Student: The target is a 3'-5' exonuclease from a Chloroflexota bacterium, possibly just one domain of it: MDFVAIDVETANSARASICQIGVARYTGGVLTDEWVSYIDPEGEFGVWQVQIHGIQASTVEGSPTYSDVVDELYAFLDDSIVVSHSPFDQQAITKSAVRYGVRPPRAQWVDSIVVAKRTWPEHANRGYKLDQMCDQLDYEFEHHDALEDAKAAGHVAISAVKYSGNSLSKWIGGSWA

The starting design is a 64-residue minibinder: MAKPKGIRTNAQLRRLDREMRRDLRGVGVDADSYSDADVVFLVVDYLPPAVVRAYFELAERLAA

The two are predicted to dock like this:
């Protein structure tokens, strides 16, 4: 299993308001590289978002913008299967690329919520949120930032591959059908 | 035991989260599969602007 897991945090209700990115590379099902950065969203921080993740304007003071990190970020994402736990991470990355006038990454995206629903449909009443999946998989999830959330999403994908015998490539593009 | 970011320890904000998810389910959105951070995107996308504004204004007061 070769893939990259990603999680982003956003500063407000706009998709292109990324304030933290975490990525983890898996080679042969094993974590082999990681990167995390605060991102200056160049915009306002919403109270709801700050209450959820604790990142505020003072946290990102002096941090790079999205365009400043494209070379390093896309070294992870380009020509990779990229796993995130919802469709909104892909939307945030795509909209940020548009906002800053850069190309989107050359990534094939997998939504691990969809993967979980297809792999364990009988557990719908237990829930498919990342923390609920971690509890179901006995994955210890003690600290939260974008990198730890990315690794948790990666664990969901690895567990689903092992349980189902499917490859990640079967879930590219993701659908509920 | 994993903990979601931020909102878990404020009972009034947790109530607000449940109300937003209820309204989203009322318009056919599968809100319960998404994190607290992602629910805000669904709220902005699917709920009337006046309702969205009321939720965000209430969240601001509760966090103060």
């Amino acid at each position: 299993m070769d893939f990259v897991a990603i999680d982003v945090e956003t500063a407000n209700s706009a998709r292109a308001s990324i304030c933290q990115i975490g990525v983890a590379r898996y080679t042969g099902g094993v974590l082999t590289d990681e990167w995390v950065s605060y991102i200056d969203p160049e915009g306002e921080f919403g109270v709801w978002q700050v209450q959820i993740h604790g990142i505020q304007a003072s946290t990102v003071e002096g941090s790079p913008t999205y365009s400043d990190v494209v070379d390093e970020l896309y070294a992870f994402l380009d020509d990779s299967i990229v796993v995130s736990h919802s469709p909104f991470d892909q939307q945030a990355i795509t909209k940020s690329a548009v906002r800053y006038g850069v190309r989107p990454p050359r990534a094939q995206w997998v939504d691990s919520i969809v993967v979980a629903k297809r792999t364990w449909p009988e557990h719908a009443n237990r829930g498919y949120k990342l923390d609920q999946m971690c509890d179901q998989l006995d994955y210890e999830f003690e600290h939260h930032d974008a990198l730890e959330d990315a690794k948790a999403a990666g664990h969901v994908a690895i567990s689903a591959v092992k349980y189902s015998g499917n490859s990640l490539s079967k879930w590219i593009g993701g659908s509920w059908a | 035991m994993a903990k979601p970011k931020g909102i878990r320890t404020n009972a009034q904000l947790r109530r607000l989260d449940r109300e937003m998810r209820r309204d989203l389910r009322g318009v056919g959105v599968d809100a319960d599969s998404y994190s607290d951070a992602d629910v805000v995107f669904l709220v902005v996308d699917y709920l009337p602007p006046a309702v969205v504004r009321a939720y965000f204004e209430l969240a601001e007061r509760l966090a103060a």

Where do they meet?

Tutor: The structures and binding effects here are computed, not measured, and may be mistaken. All three binder helices gather around target W48, on a helix that also presents V47, Q51 and I52. Binder Y34, D38, F41 and L42 surround target F88. Binder D45 and D30 form salt bridges with target R15 and K117 respectively, and binder K5 pairs with target E9 and D149.

Student: Does the R25K mutant bind more tightly or more loosely than the start?

Tutor: More tightly, by prediction, so it becomes the incumbent. Neither side chain at this helix 1 position steadily touches the target, so the effect seems indirect. Binder P4 reaches target I52, binder S33 meets target I113, and binder F41 gains a backbone hydrogen bond with target R15, while binder D30 loses its salt bridge.

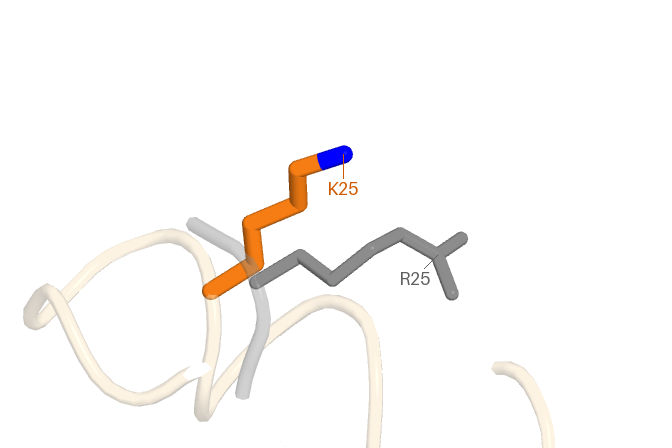
R25K is shown with the old side chain gray and the new one orange; target residues, blue in close-ups, are too distant to appear here. Here and below, any dashes link polar atoms that lie close in one sampled model; the text goes by what most predictions agree on, which may be fewer bonds.

Student: Does Y34W+D38L hurt binding?

Tutor: Yes, predicted binding suffers greatly, and no reliable pose emerges. In the incumbent, loop residue Y34 lies against target S86, P87, F88 and I113, while D38 on helix 2 hydrogen-bonds to target S86. Tryptophan may be too bulky, and leucine's side chain cannot make that bond, but their effects can't be separated.

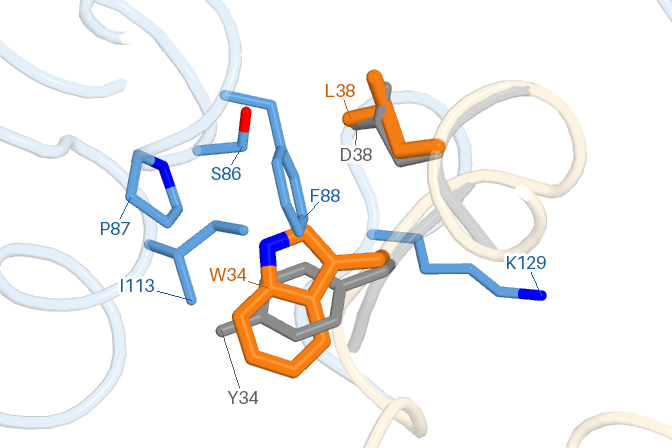
Y34W+D38L is shown with target S86, P87, F88, I113 and K129.

Student: What is your estimate for A63S: does it strengthen, weaken or preserve binding?

Tutor: It preserves it, by this estimate, and the incumbent stays. Serine touches target Q51 from the end of helix 3 as alanine does, so either small side chain seems to fit.

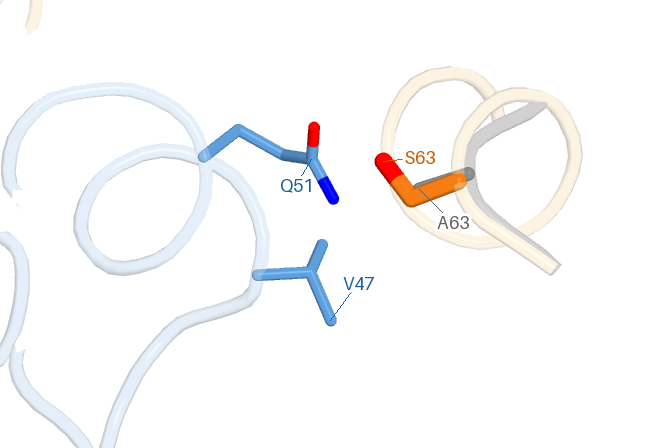
A63S is shown with target V47 and Q51.

Student: My colleague thinks R21Y+Y34A+D36E+F41L binds more poorly than the incumbent. Is that true?

Tutor: Yes, far more poorly in the prediction, with no trustworthy placement. The binder gives up the Y34 and F41 rings around target F88, which plausibly leaves that patch underfilled. But D36, beside target W48 and I52, and R21, near target K129, change too, so no single swap takes the blame.

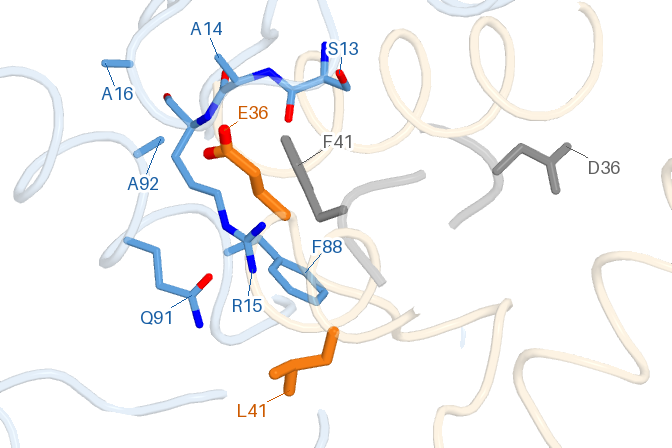
F41L and D36E are laid onto the earlier design's pose, with target S13, R15, F88 and their neighbors.

Student: Does K5I+L13V+L16P+E60D leave affinity intact?

Tutor: No, predicted affinity drops. On helix 1, valine loses the hold L13 has on target W48 and Q51, and on helix 3 the shorter D60 only grazes target V47. Binder P16 still touches W48, though proline can distort a helix, and binder I7 slips off that ring. Position 5 has little contact either way. Looser packing around the target helix is a likely cause.

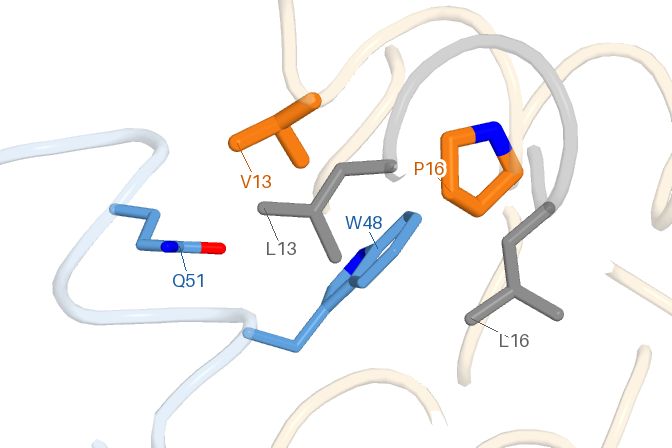
L13V and L16P are shown with target W48 and Q51.

Student: True or false: M1G+L13R+D36S+F41W and the incumbent bind about equally.

Tutor: False; the mutant is predicted to bind far worse. Binder R13 keeps target W48 but loses Q51, and binder S36 lacks the backbone hydrogen bond to W48. Binder W41 occupies the phenylalanine's pocket without its backbone bond to target R15, while position 1 stays free. Binder I7 and D17 also leave W48, suggesting widespread disturbance.

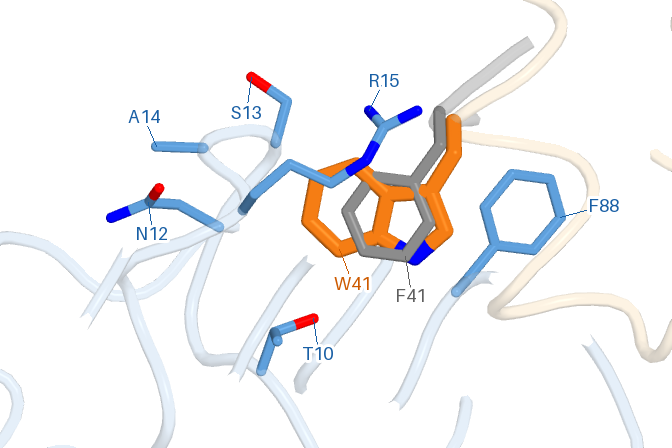
F41W is shown with target T10, N12, S13, A14, R15 and F88.

Student: Is binding tighter or looser with M20F+Y34F?

Tutor: Much looser, as modelled, and the binder finds no convincing pose. A rigid ring replaces flexible M20 against target W48, and binder Y34 loses its hydroxyl near target S86 and P87. Crowding or a lost polar group could be responsible, though the incumbent shows no hydrogen bond from that hydroxyl to the target.

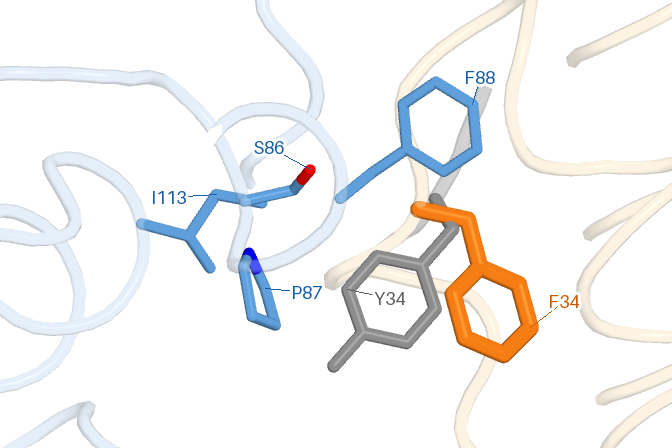
Y34F is shown with target S86, P87, F88 and I113.

Student: Does D36N hurt binding?

Tutor: No, predicted binding is essentially unchanged, and the incumbent keeps D36. On helix 2, the similarly shaped asparagine retains the backbone hydrogen bond to target W48 and the contact with I52, so the charge appears dispensable.

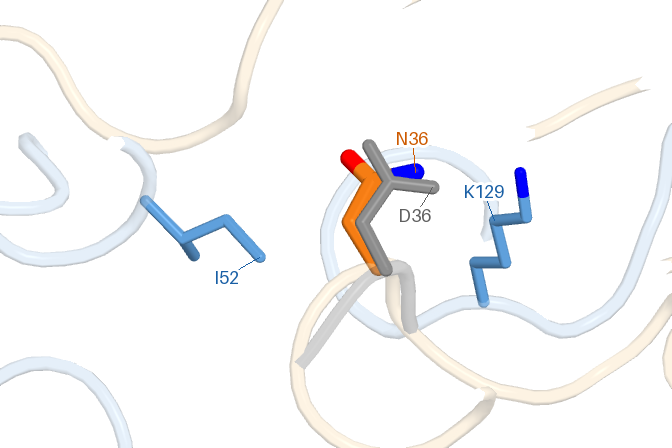
D36N is shown with target I52 and K129.

Student: Would you expect D38E to strengthen, weaken or preserve binding?

Tutor: Preserve it, by this estimate, so it isn't adopted. Glutamate still hydrogen-bonds to target S86 and rests against F88, although its charge approaches target D89. Binder V40 gains contact with target S13 as binder F41 loses its backbone bond, and these shifts may offset one another.

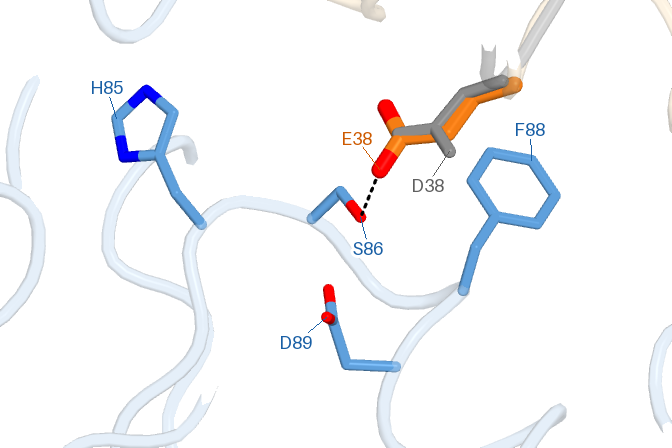
D38E is shown with target H85, S86, F88 and D89.

Student: Is my colleague right that R21K+D36N binds more poorly than the incumbent?

Tutor: Yes, according to the prediction. Binder K21 leaves a positive charge near target K129, as arginine does, and N36 keeps the aspartate's contacts. Since D36N alone is neutral, suspicion falls on R21K or the pairing. Binder I7 loses target W48, but the local contacts offer no explanation.

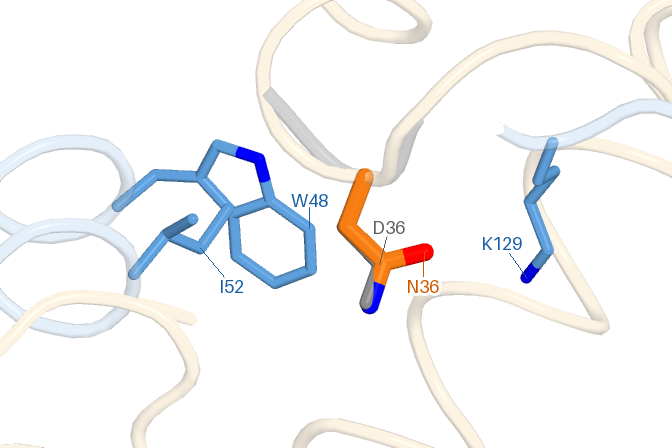
D36N is shown with target W48, I52 and K129.

Student: Is affinity intact after L13S+D17R+Y34F+L42Q?

Tutor: No, computed affinity falls steeply, and the pose is uncertain. In the incumbent, L13 and D17 lie against target W48, and Y34 and L42 against target F88. Making both leucines polar could weaken both patches. Y34F again appears in a large loss, though never alone.

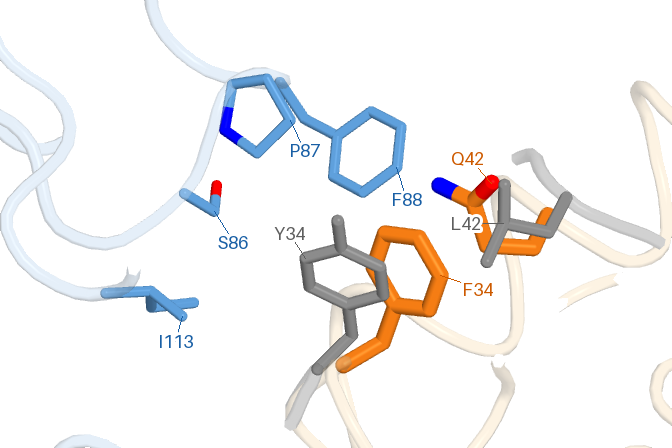
Y34F and L42Q are laid onto the earlier design's pose, with target S86, P87, F88 and I113.

Student: Claim: I7F+D17S binds about as well as the incumbent. True or false?

Tutor: False; it is predicted to bind better and becomes the incumbent. Binder loop residue F7 covers target W48, Q51 and I52 as isoleucine does, perhaps more fully with its broad ring. Binder S17 still touches W48, with less bulk and no charge. Binder K5 also regains its salt bridges to target E9 and D149. Either swap could be responsible.

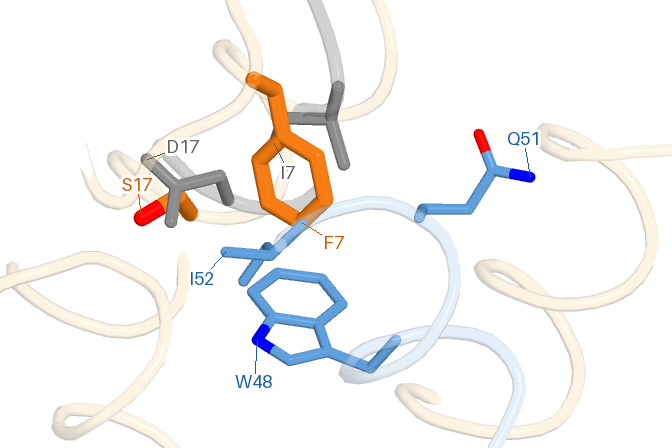
I7F+D17S is shown with target W48, Q51 and I52.

Student: Does A11P+Q12G+V40A+E57R bind more tightly or more loosely?

Tutor: More tightly, as modelled, and all four swaps carry forward. Only position 40, on helix 2, touches the target: valine presses on target W48, whereas alanine just brushes S13, W48 and Q49. Binder L13 and F56 now settle against W48, and binder F7 makes a backbone-to-backbone hydrogen bond with target Q51, although the K5 salt bridges go. Alanine may make room for this, but the other swaps could also reshape the binder.

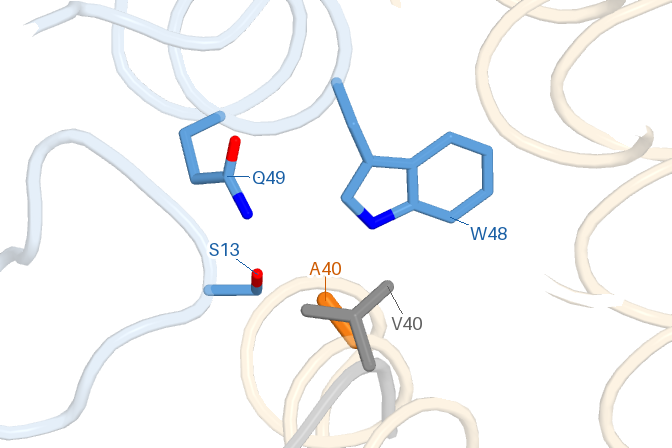
V40A is shown with target S13, W48 and Q49.

Student: Does A37L+A40V hurt binding?

Tutor: No, predicted binding is about the same, and the incumbent stands. On helix 2, L37 reaches beyond target I52 to E9, Q49 and H53. But as valine returns to target W48, binder F56 leaves that ring and F7 loses its backbone bond. The gains and losses may cancel.

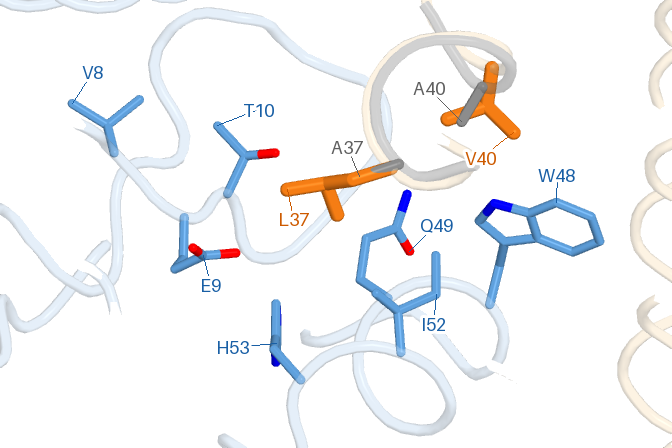
A37L+A40V is shown with target E9, W48, Q49, I52, H53 and their neighbors.

Student: Does S33L+F41S strengthen, weaken or preserve binding?

Tutor: It weakens it greatly, by this estimate. Binder S41 hydrogen-bonds to the backbone of target S13 and still touches F88, but gives up the ring's packing against T10 and R15. In the binder loop, L33 reaches target Y128 but cannot keep serine's hydrogen bond to K117. An underfilled pocket and that lost bond may both contribute.

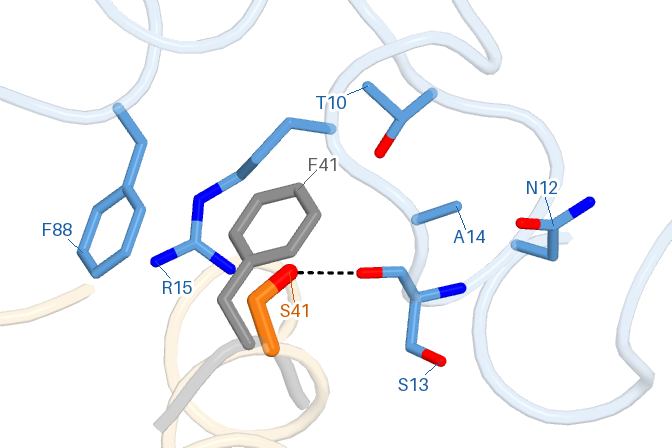
F41S is shown with target T10, N12, S13, A14, R15 and F88.

Student: My colleague expects K5Q+F41M to bind more poorly than the incumbent. Does it?

Tutor: No, predicted binding is comparable, and the incumbent remains. Binder M41 meets target T10, S13, R15 and F88 just as phenylalanine does, suggesting that a hydrophobic chain can stand in for the ring. Binder Q5 loses lysine's contact with target H144 at little apparent cost.

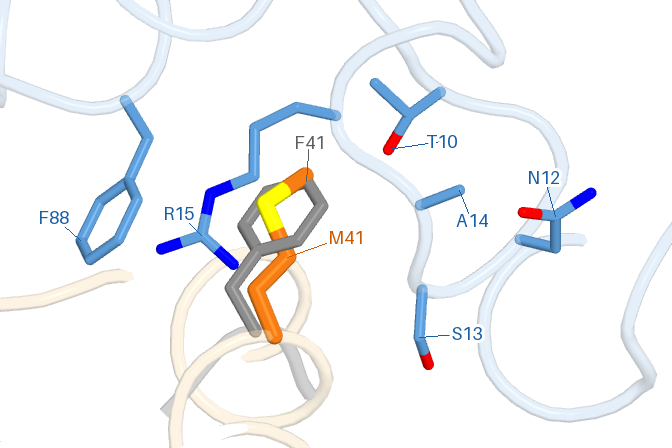
F41M is shown with target T10, N12, S13, A14, R15 and F88.

Student: Does K5I+L16V+F41W+F56Y leave affinity intact?

Tutor: No, expected affinity drops sharply. Binder V16 and Y56 still touch target W48, and binder W41 even adds a hydrogen bond to target T10. Binder I5 leaves target H144 and binder F7 loses its backbone bond, but these changes hardly explain so large a fall. Tryptophan may be oversized at 41, since both mutants carrying it fare badly.

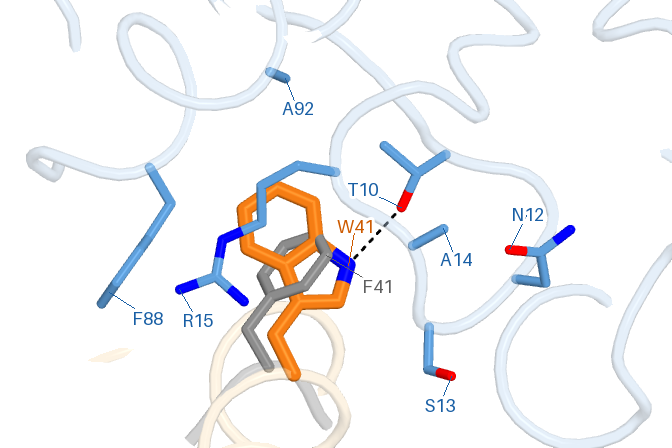
F41W is shown with target T10, S13, R15, F88 and their neighbors.

Student: Which design comes out best overall?

Tutor: The one carrying I7F+A11P+Q12G+D17S+R25K+V40A+E57R, predicted to bind far better than the start, with a confidently modelled interface: MAKPKGFRTNPGLRRLSREMRRDLKGVGVDADSYSDADVAFLVVDYLPPAVVRAYFRLAERLAA

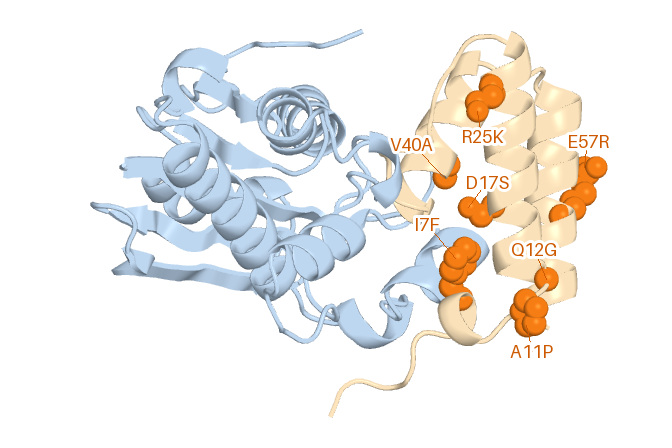
The final complex is shown with the target pale blue, the binder pale orange and the side chains that differ from the start as orange spheres.

Student: So what does this target want from a binder?

Tutor: The predictions favor snug, largely hydrophobic packing around target W48 and F88. Binder F7, L13, L16, M20 and F56 enclose W48, with small residues at 17 and 40. Position 36 accepts aspartate or, as a lone swap, asparagine, both keeping the backbone hydrogen bond to W48.

Around target F88, they favor tyrosine at binder position 34, an acidic hydrogen-bond acceptor at 38 for target S86, phenylalanine or methionine at 41, and leucine at 42. At the rim, the best design keeps binder S33 bonded to target K117 and binder D45 paired with target R15, while the K5 salt bridges appear optional.

They argue against replacing binder Y34, putting tryptophan or serine at 41, and shortening the leucines at 13 and 16 or making those at 13 and 42 polar. Those warnings all come from combined swaps, so each remains an inference.